# Antibody Fv variants against a RidA family protein

Target, a RidA family protein: MIERIDPPAPGGPPYSGVVVAGPLVFVAGQVGSDPRTGAVPSGVKAQTQVVLSNIEAKLKKAGCGLKDVVKSTVFLADIRGFEEMNEVYRAAFAPHFPARSTIEARLARPEFLVEIEVIAYRPEGPGRT

Starting Fv, with heavy chain (HC) and light chain (LC) each numbered sequentially: VH: QVQLVQSGAEVKKPGSSVKVSCKASGYTLDYDAISWVRQAPGQGLEYLGIIVDVLGFINYNEKFKGRVTITADKSTSTAYMELSSLRSEDTAVYYCARTNVFPYLGIEDGNVWGQGTMVTVSS VL: DVVMTQSPLSLPVTLGQPASISCRSSQSLYDGNGNTVLYWFQQRPGQSPRRLIYEASYRDSGVPDRFSGSGSGTDFTLKISRVEAEDVGVYYCMQTLQLTQTFGQGTKLEIK

Predicted structure:
């Protein structure tokens, strides 16, 4: 069974925020823009905090959380920000660290310094709390 | 329950400054965005600025450039908005509002508003 | 700045009848995460504003299901399926796409 959460509206960006496929939950890549306030803070650490908060909000819509993440992919605009990103990442995922890839990539807009996408595992199917 | 309690009404002369406080109670962590919005009598809502202290982020509406200062004191869970060089058109109710930017610990992460602080600017 | 335009500005409604409020933004309200950053607030007479709808269509906790939000891009609607006496007040749309948040002018809902 496939469920799409935060699907695009007509004329919107061509992706869903969250896709649930059986026990697997896929969260679209999140950037350091806070939807509640419009904030895009400066610096890799502050943006990573916002990214992880955005991921958690998306996961919550699927009935799971950061502790359920099994894979993450981290995109850094500048790989020299790795340690700053890693500090925040460690605090958010401890003690249950997902498998991870981290690479350097130019992001969709120059003010974005970090983007993270995740896959979570939610045992026994969707809607479980 | 998260509550925001603002300081009391003030009457100010033109050219002076006002500092409105906004004290949070009922929440336990530092991950809040505090925004300030005003409403002149009979008018709509107007954004002044925001502080997200944990992120080191502050933004001001350009309309108030140089006149608004927003700060926060984590030890007292209190945010402040200071408006300087007051004019009669600054007469308004000033609201603080809180949004939890890291809601994963709390299910009640909605938008919470203070009771408002009437600031009257008259000679 | 993103300009938010509401219509109507005054909305007299008979109790028990539906109400519909329109909000148009000067630019698309999709953020860099695919969220529609459009919010609806209610301000009852003499009270502080209260958020009803976040991200265009999600009701806040405690908001009756007679309230619904819809729309995308630049055109948004708040609907009340059956107006009750407690719904009297001014309704505002607001965007968070830009750092300077902006509100619509407000729609005053009255019982006629």
């Amino acid at each position: 069974m496939i469920e799409r959460i935060d699907p695009p509206a007509p004329g919107g960006p061509p992706y869903s925020g969250v896709v649930v496929a059986g026990p697997l939950v896929f969260v679209a890549g999140q950037v350091g823009s806070d939807p509640r306030t419009g904030a895009v803070p400066s610096g890799v650490k502050a943006q990573t905090q916002v990214v992880l908060s955005n991921i958690e909000a998306k996961l919550k819509k699927a009935g799971c959380g950061l502790k359920d993440v099994v894979k993450s992919t981290v995109f850094l605009a500048d790989i020299r920000g790795f340690e700053e990103m890693n500090e925040v990442y460690r605090a958010a995922f401890a003690p249950h660290f997902p498998a991870r890839s981290t690479i350097e990539a130019r992001l969709a807009r120059p003010e974005f310094l970090v983007e993270i996408e995740v896959i979570a595992y939610r045992p026994e199917g969707p809607g479980r709390t | 329950q998260v509550q925001l309690v603002q300081s009391g009404a003030e009457v100010k002369k033109p050219g002076s400054s006002v500092k409105v406080s906004c004290k949070a109670s009922g929440y336990t962590l530092d991950y809040d965005a505090i925004s300030w919005v005003r409403q002149a009598p009979g008018q709509g809502l107007e954004y002044l600025g925001i502080i997200v202290d944990v992120l080191g982020f502050i933004n001001y509406n350009e309309k108030f450039k140089g006149r608004v200062t927003i700060t926060a004191d984590k030890s007292t869970s209190t945010a402040y908005m200071e408006l300087s060089s007051l004019r009669s058109e600054d007469t308004a109710v000033y609201y603080c509002a809180r949004t939890n930017v890291f809601p994963y610990l709390g299910i009640e992460d909605g938008n919470v508003w203070g009771q408002g602080t009437m600031v009257t600017v008259s000679s | 700045d993103v300009v938010m335009t509401q219509s109507p500005l005054s909305l007299p409604v008979t109790l028990g009848q539906p109400a519909s409020i329109s909000c148009r933004s000067s630019q698309s309200l999709y953020d860099g995460n695919g969220n529609t950053v459009l919010y609806w607030f209610q301000q009852r007479p003499g009270q502080s504003p209260r958020r009803l709808i976040y991200e265009a269509s999600y009701r806040d906790s405690g908001v009756p299901d007679r309230f619904s939000g819809s729309g995308s891009g630049t055109d948004f609607t708040l609907k009340i399926s059956r107006v009750e006496a407690e719904d009297v007040g001014v309704y505002y749309c607001m965007q968070t796409l830009q750092l300077t948040q902006t509100f619509g002018q407000g729609t005053k809902l009255e019982i006629k």

The structures and binding outcomes here all came from prediction, and none from measurement.

## Design 1: HC G106W

Predicted affinity fell with HC G106W. The glycine in CDR-H3 had made no consistent contact with the target. Tryptophan reached target K60, but nearby HC Y104 lost both its backbone hydrogen bond and its packing with target E56. The bulky ring may have displaced the loop from the target helix, costing more than the new contact repaid. The starting design was kept.

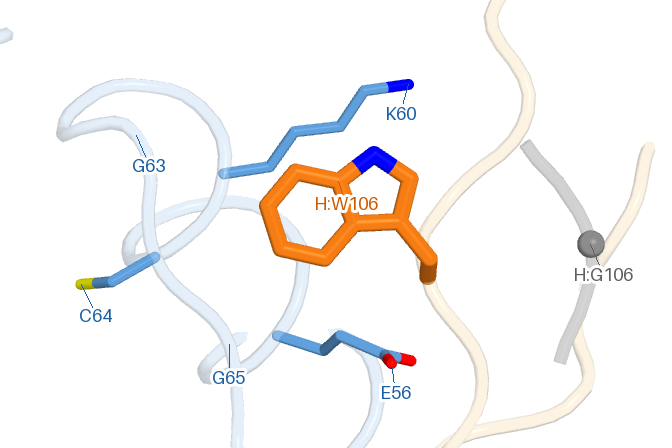
HC G106W near target E56 and K60, with the old binder laid onto the new pose (old residue gray, new side chain orange, target residues blue). Throughout, dashed lines are the polar contacts of just the one model drawn; the text goes by what most predictions agree on, which may be fewer bonds.

## Design 2: HC I50Y

The HC I50Y design was expected to be a far weaker binder than the start and was dropped. The isoleucine in CDR-H2 had rested against target T37, whose methyl group suits an aliphatic partner. With tyrosine, the complex could not be modelled reliably, leaving no new contacts to read. The long ring was plausibly too large for the space beside this target loop.

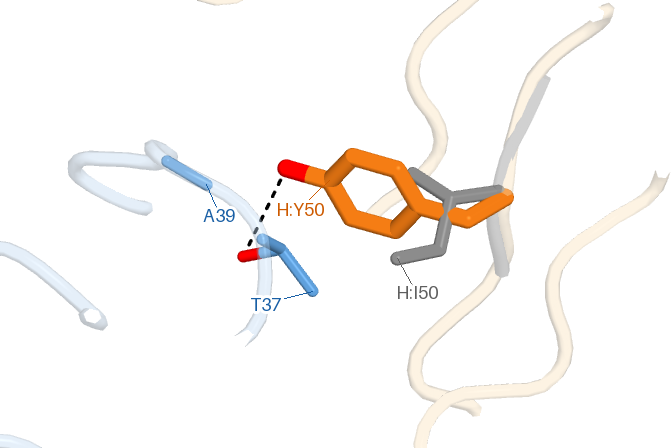
HC I50Y with target T37 and A39.

## Design 3: HC Y104F

HC Y104F left predicted affinity about where it was. Tyrosine had lain against target E56 and formed a backbone hydrogen bond to it. Phenylalanine preserved both interactions and also touched target L52, L66 and A92. The hydroxyl therefore seemed dispensable, although the added nonpolar contacts brought no evident benefit. Tyrosine stayed.

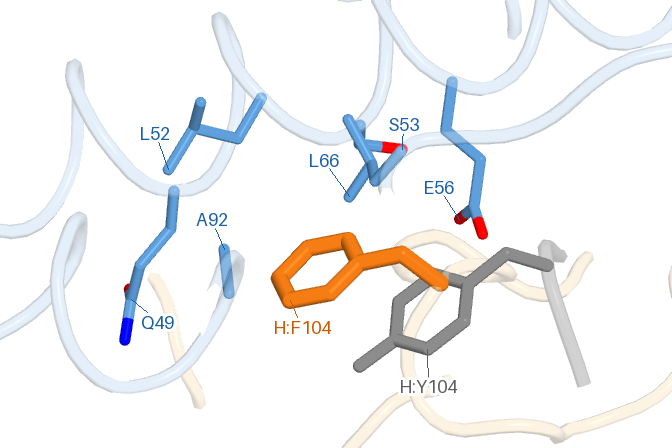
HC Y104F among target L52, E56, L66 and A92.

## Design 4: HC V101L

With HC V101L, the Fv was expected to bind about as well as the start. The CDR-H3 valine had made a backbone hydrogen bond to target S53. Leucine retained it, adding packing and another backbone hydrogen bond with target R36. Main-chain bonds need no particular side chain, which may explain the tolerance, but the contacts did not show why the additions failed to help. The swap was not kept.

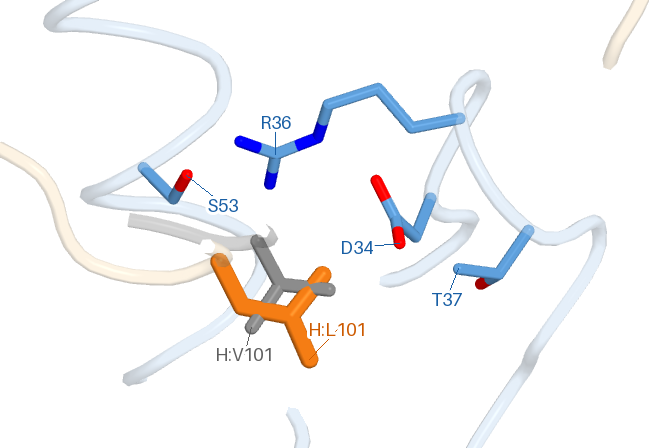
HC V101L beside target D34, R36, T37 and S53.

## Design 5: LC V37R

Predicted affinity fell steeply with LC V37R. Valine in CDR-L1 had offered a compact nonpolar surface to the ring of target P35, whereas the arginine variant had no dependable placement on the target. A long, charged side chain probably fitted poorly there, and the neighbouring target R36 may have added repulsion. The start remained the best design so far.

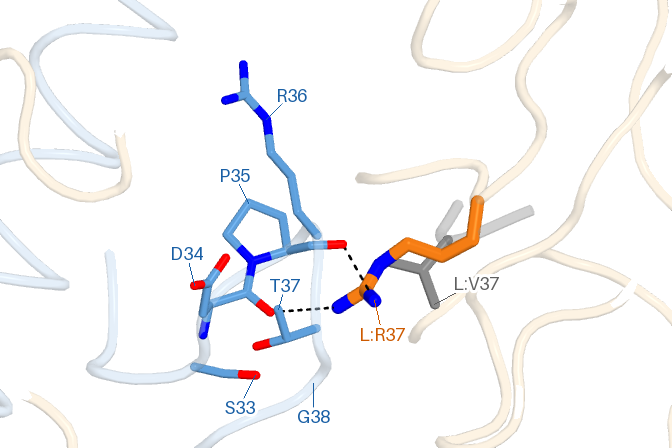
LC V37R and the target loop from S33 to G38.

## Design 6: HC F57R

HC F57R gave a much weaker predicted binder and was set aside. The CDR-H2 phenylalanine had covered target A39 and P41, both nonpolar loop residues. After the swap, the binding arrangement was too uncertain to interpret. The likely cost was replacing a flat hydrophobic face with a charge that neither target side chain could complement.

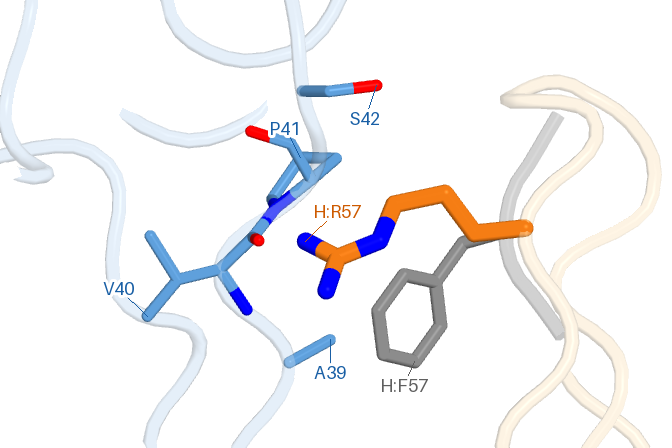
HC F57R laid onto the earlier design's pose, near target A39, V40, P41 and S42.

## Design 7: HC V52I

Predicted affinity rose with HC V52I. Valine at this CDR-H2 position had lacked any persistent target contact, while isoleucine reached target T37, alongside HC I50. The extra carbon apparently closed a small gap while preserving a branched, nonpolar shape. This became the best design so far, and the swap was carried forward.

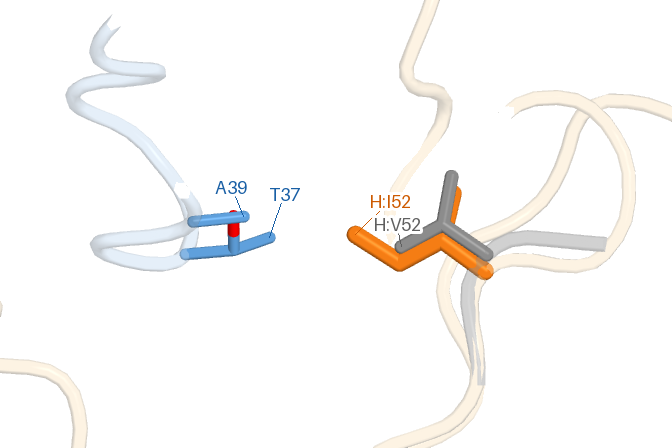
HC V52I with target T37 and A39.

## Design 8: LC N35L

Adding LC N35L to the HC V52I design caused a large fall in predicted affinity. The CDR-L1 asparagine had both leaned on target P35 and hydrogen-bonded to target K58. No trustworthy complex emerged with leucine. Since leucine is of roughly similar size but has no polar group, loss of the amide beside the lysine was a reasonable explanation. Asparagine was retained.

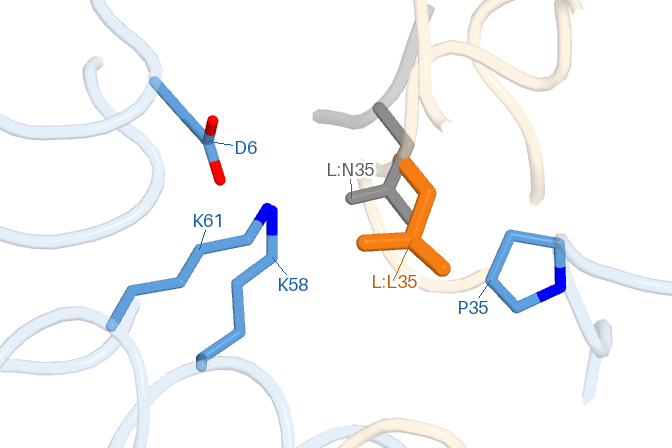
LC N35L laid onto the earlier design's pose, with target D6, P35, K58 and K61.

## Design 9: LC Y58E

The LC Y58E variant was expected to be a weaker binder than the best design so far. Tyrosine in CDR-L2 had hydrogen-bonded to target D6 and lain along target K61. Glutamate held neither contact. LC E55 also lost its salt bridge to target K61, along with its unfavorable closeness to target D6. Another negative charge near that aspartate may have pushed the loop away. The swap was discarded.

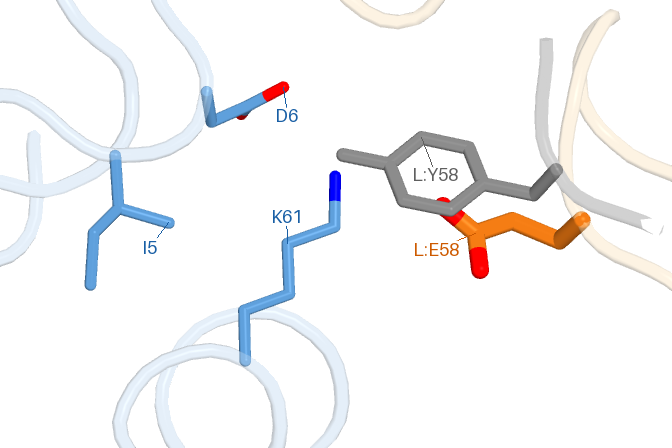
LC Y58E near target I5, D6 and K61.

## Design 10: HC V54F

HC V54F made no appreciable difference to predicted affinity. Valine had not engaged the target consistently. Phenylalanine met target Q49, but HC F57 lost a contact with target V40 that was present in the best design so far. The gain and loss within CDR-H2 may have cancelled, and valine stayed.

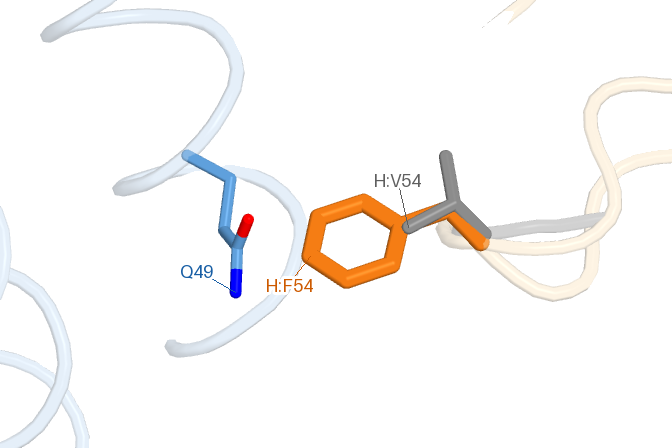
HC V54F beside target Q49.

## Design 11: LC T96A

LC T96A lowered predicted affinity. The CDR-L3 threonine had hydrogen-bonded to the backbone of target P35 and sat against target T37. Alanine only grazed the target stretch from P35 to G38, and HC F57 again lost target V40. Removing the hydroxyl and methyl groups probably loosened the hold on this loop, so threonine was kept.

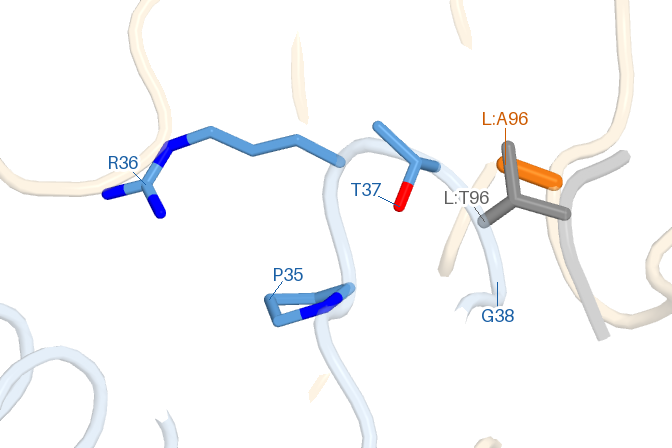
LC T96A with target P35, R36, T37 and G38.

## Design 12: HC F102L

The HC F102L design was expected to be a stronger binder than the best design so far. Both phenylalanine and leucine contacted target Q49, so the contacts alone did not explain the gain. A smaller, more flexible side chain may have settled more easily against the helix. HC V52I + HC F102L went forward.

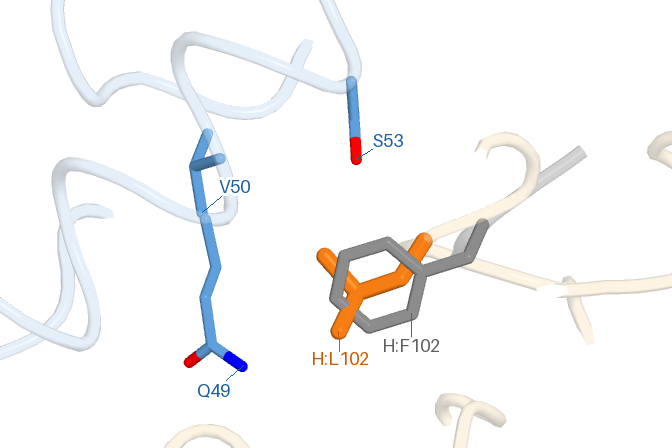
HC F102L near target Q49, V50 and S53.

## Design 13: HC I107G

HC I107G raised predicted affinity over HC V52I + HC F102L. Neither isoleucine nor glycine made a lasting target contact, but LC L99 newly met target G38. The effect was presumably indirect: removing bulk or freeing the CDR-H3 backbone might have let the surrounding loops seat better. The swap joined the best design so far.

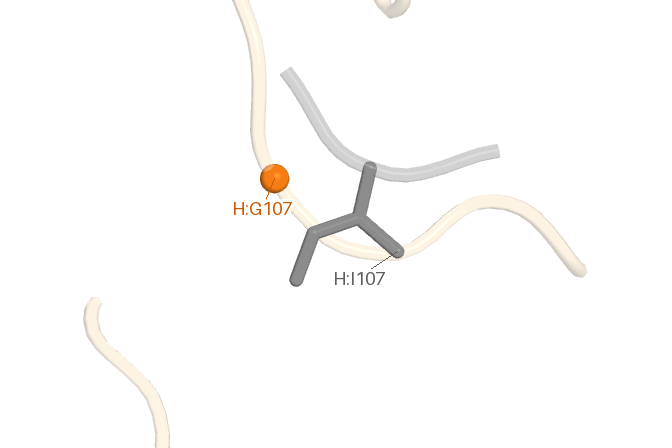
HC I107G, with no target residue near enough to draw.

## Design 14: HC D30T

Predicted affinity was essentially unchanged by HC D30T. This CDR-H1 position had no regular contact with the target as either aspartate or threonine, which probably explained why removing the charge mattered little. The swap was not adopted.

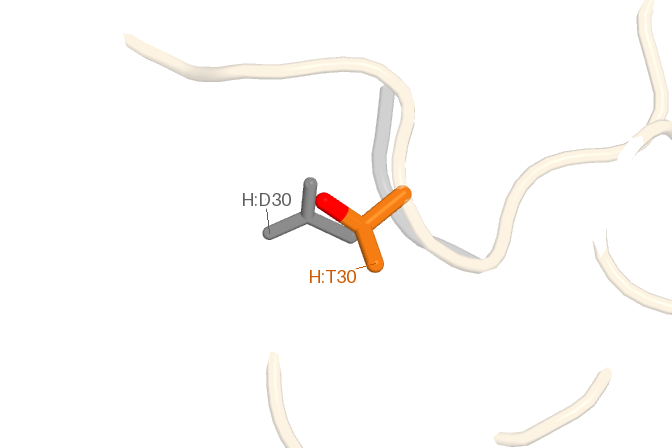
HC D30T, too far from the target for any target residue to be drawn.

## The resulting design: HC V52I + HC F102L + HC I107G

The best design overall carried HC V52I + HC F102L + HC I107G. It was expected to be a far stronger binder than the start, and its interface was modelled with confidence.

Its sequence: VH: QVQLVQSGAEVKKPGSSVKVSCKASGYTLDYDAISWVRQAPGQGLEYLGIIIDVLGFINYNEKFKGRVTITADKSTSTAYMELSSLRSEDTAVYYCARTNVLPYLGGEDGNVWGQGTMVTVSS VL: DVVMTQSPLSLPVTLGQPASISCRSSQSLYDGNGNTVLYWFQQRPGQSPRRLIYEASYRDSGVPDRFSGSGSGTDFTLKISRVEAEDVGVYYCMQTLQLTQTFGQGTKLEIK

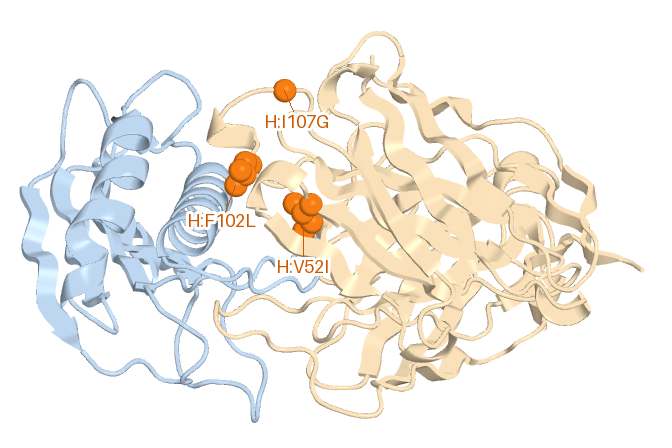
The whole final complex, with the target pale blue, the binder pale orange and HC V52I + HC F102L + HC I107G marked by orange spheres.

## What this target wanted from a binder

The predictions favored a close fit around the target loop from P35 to P41. Compact aliphatic side chains suited HC I50 and HC I52 against target T37, and LC V37 against target P35. The hydrophobic ring of HC F57 suited target A39 and P41. Polar groups were favored where they had partners: the LC N35 amide with target K58, the LC T96 hydroxyl with the backbone of target P35, and LC Y58 with target D6.

Along the target helix from Q49 to K60, leucine was preferred to phenylalanine at HC 102. HC 101 accepted valine or leucine, and HC 104 tyrosine or phenylalanine. Glycine fared better than the larger residue compared with it at both HC 106 and HC 107.

The largest predicted losses came from arginine at LC 37 or HC 57, tyrosine at HC 50 and leucine at LC 35. The predictions also argued against an acid at LC 58 and against trimming LC 96 to alanine. Added contacts alone were a poor guide: the favored changes were a small extension beside target T37 and less bulk in CDR-H3.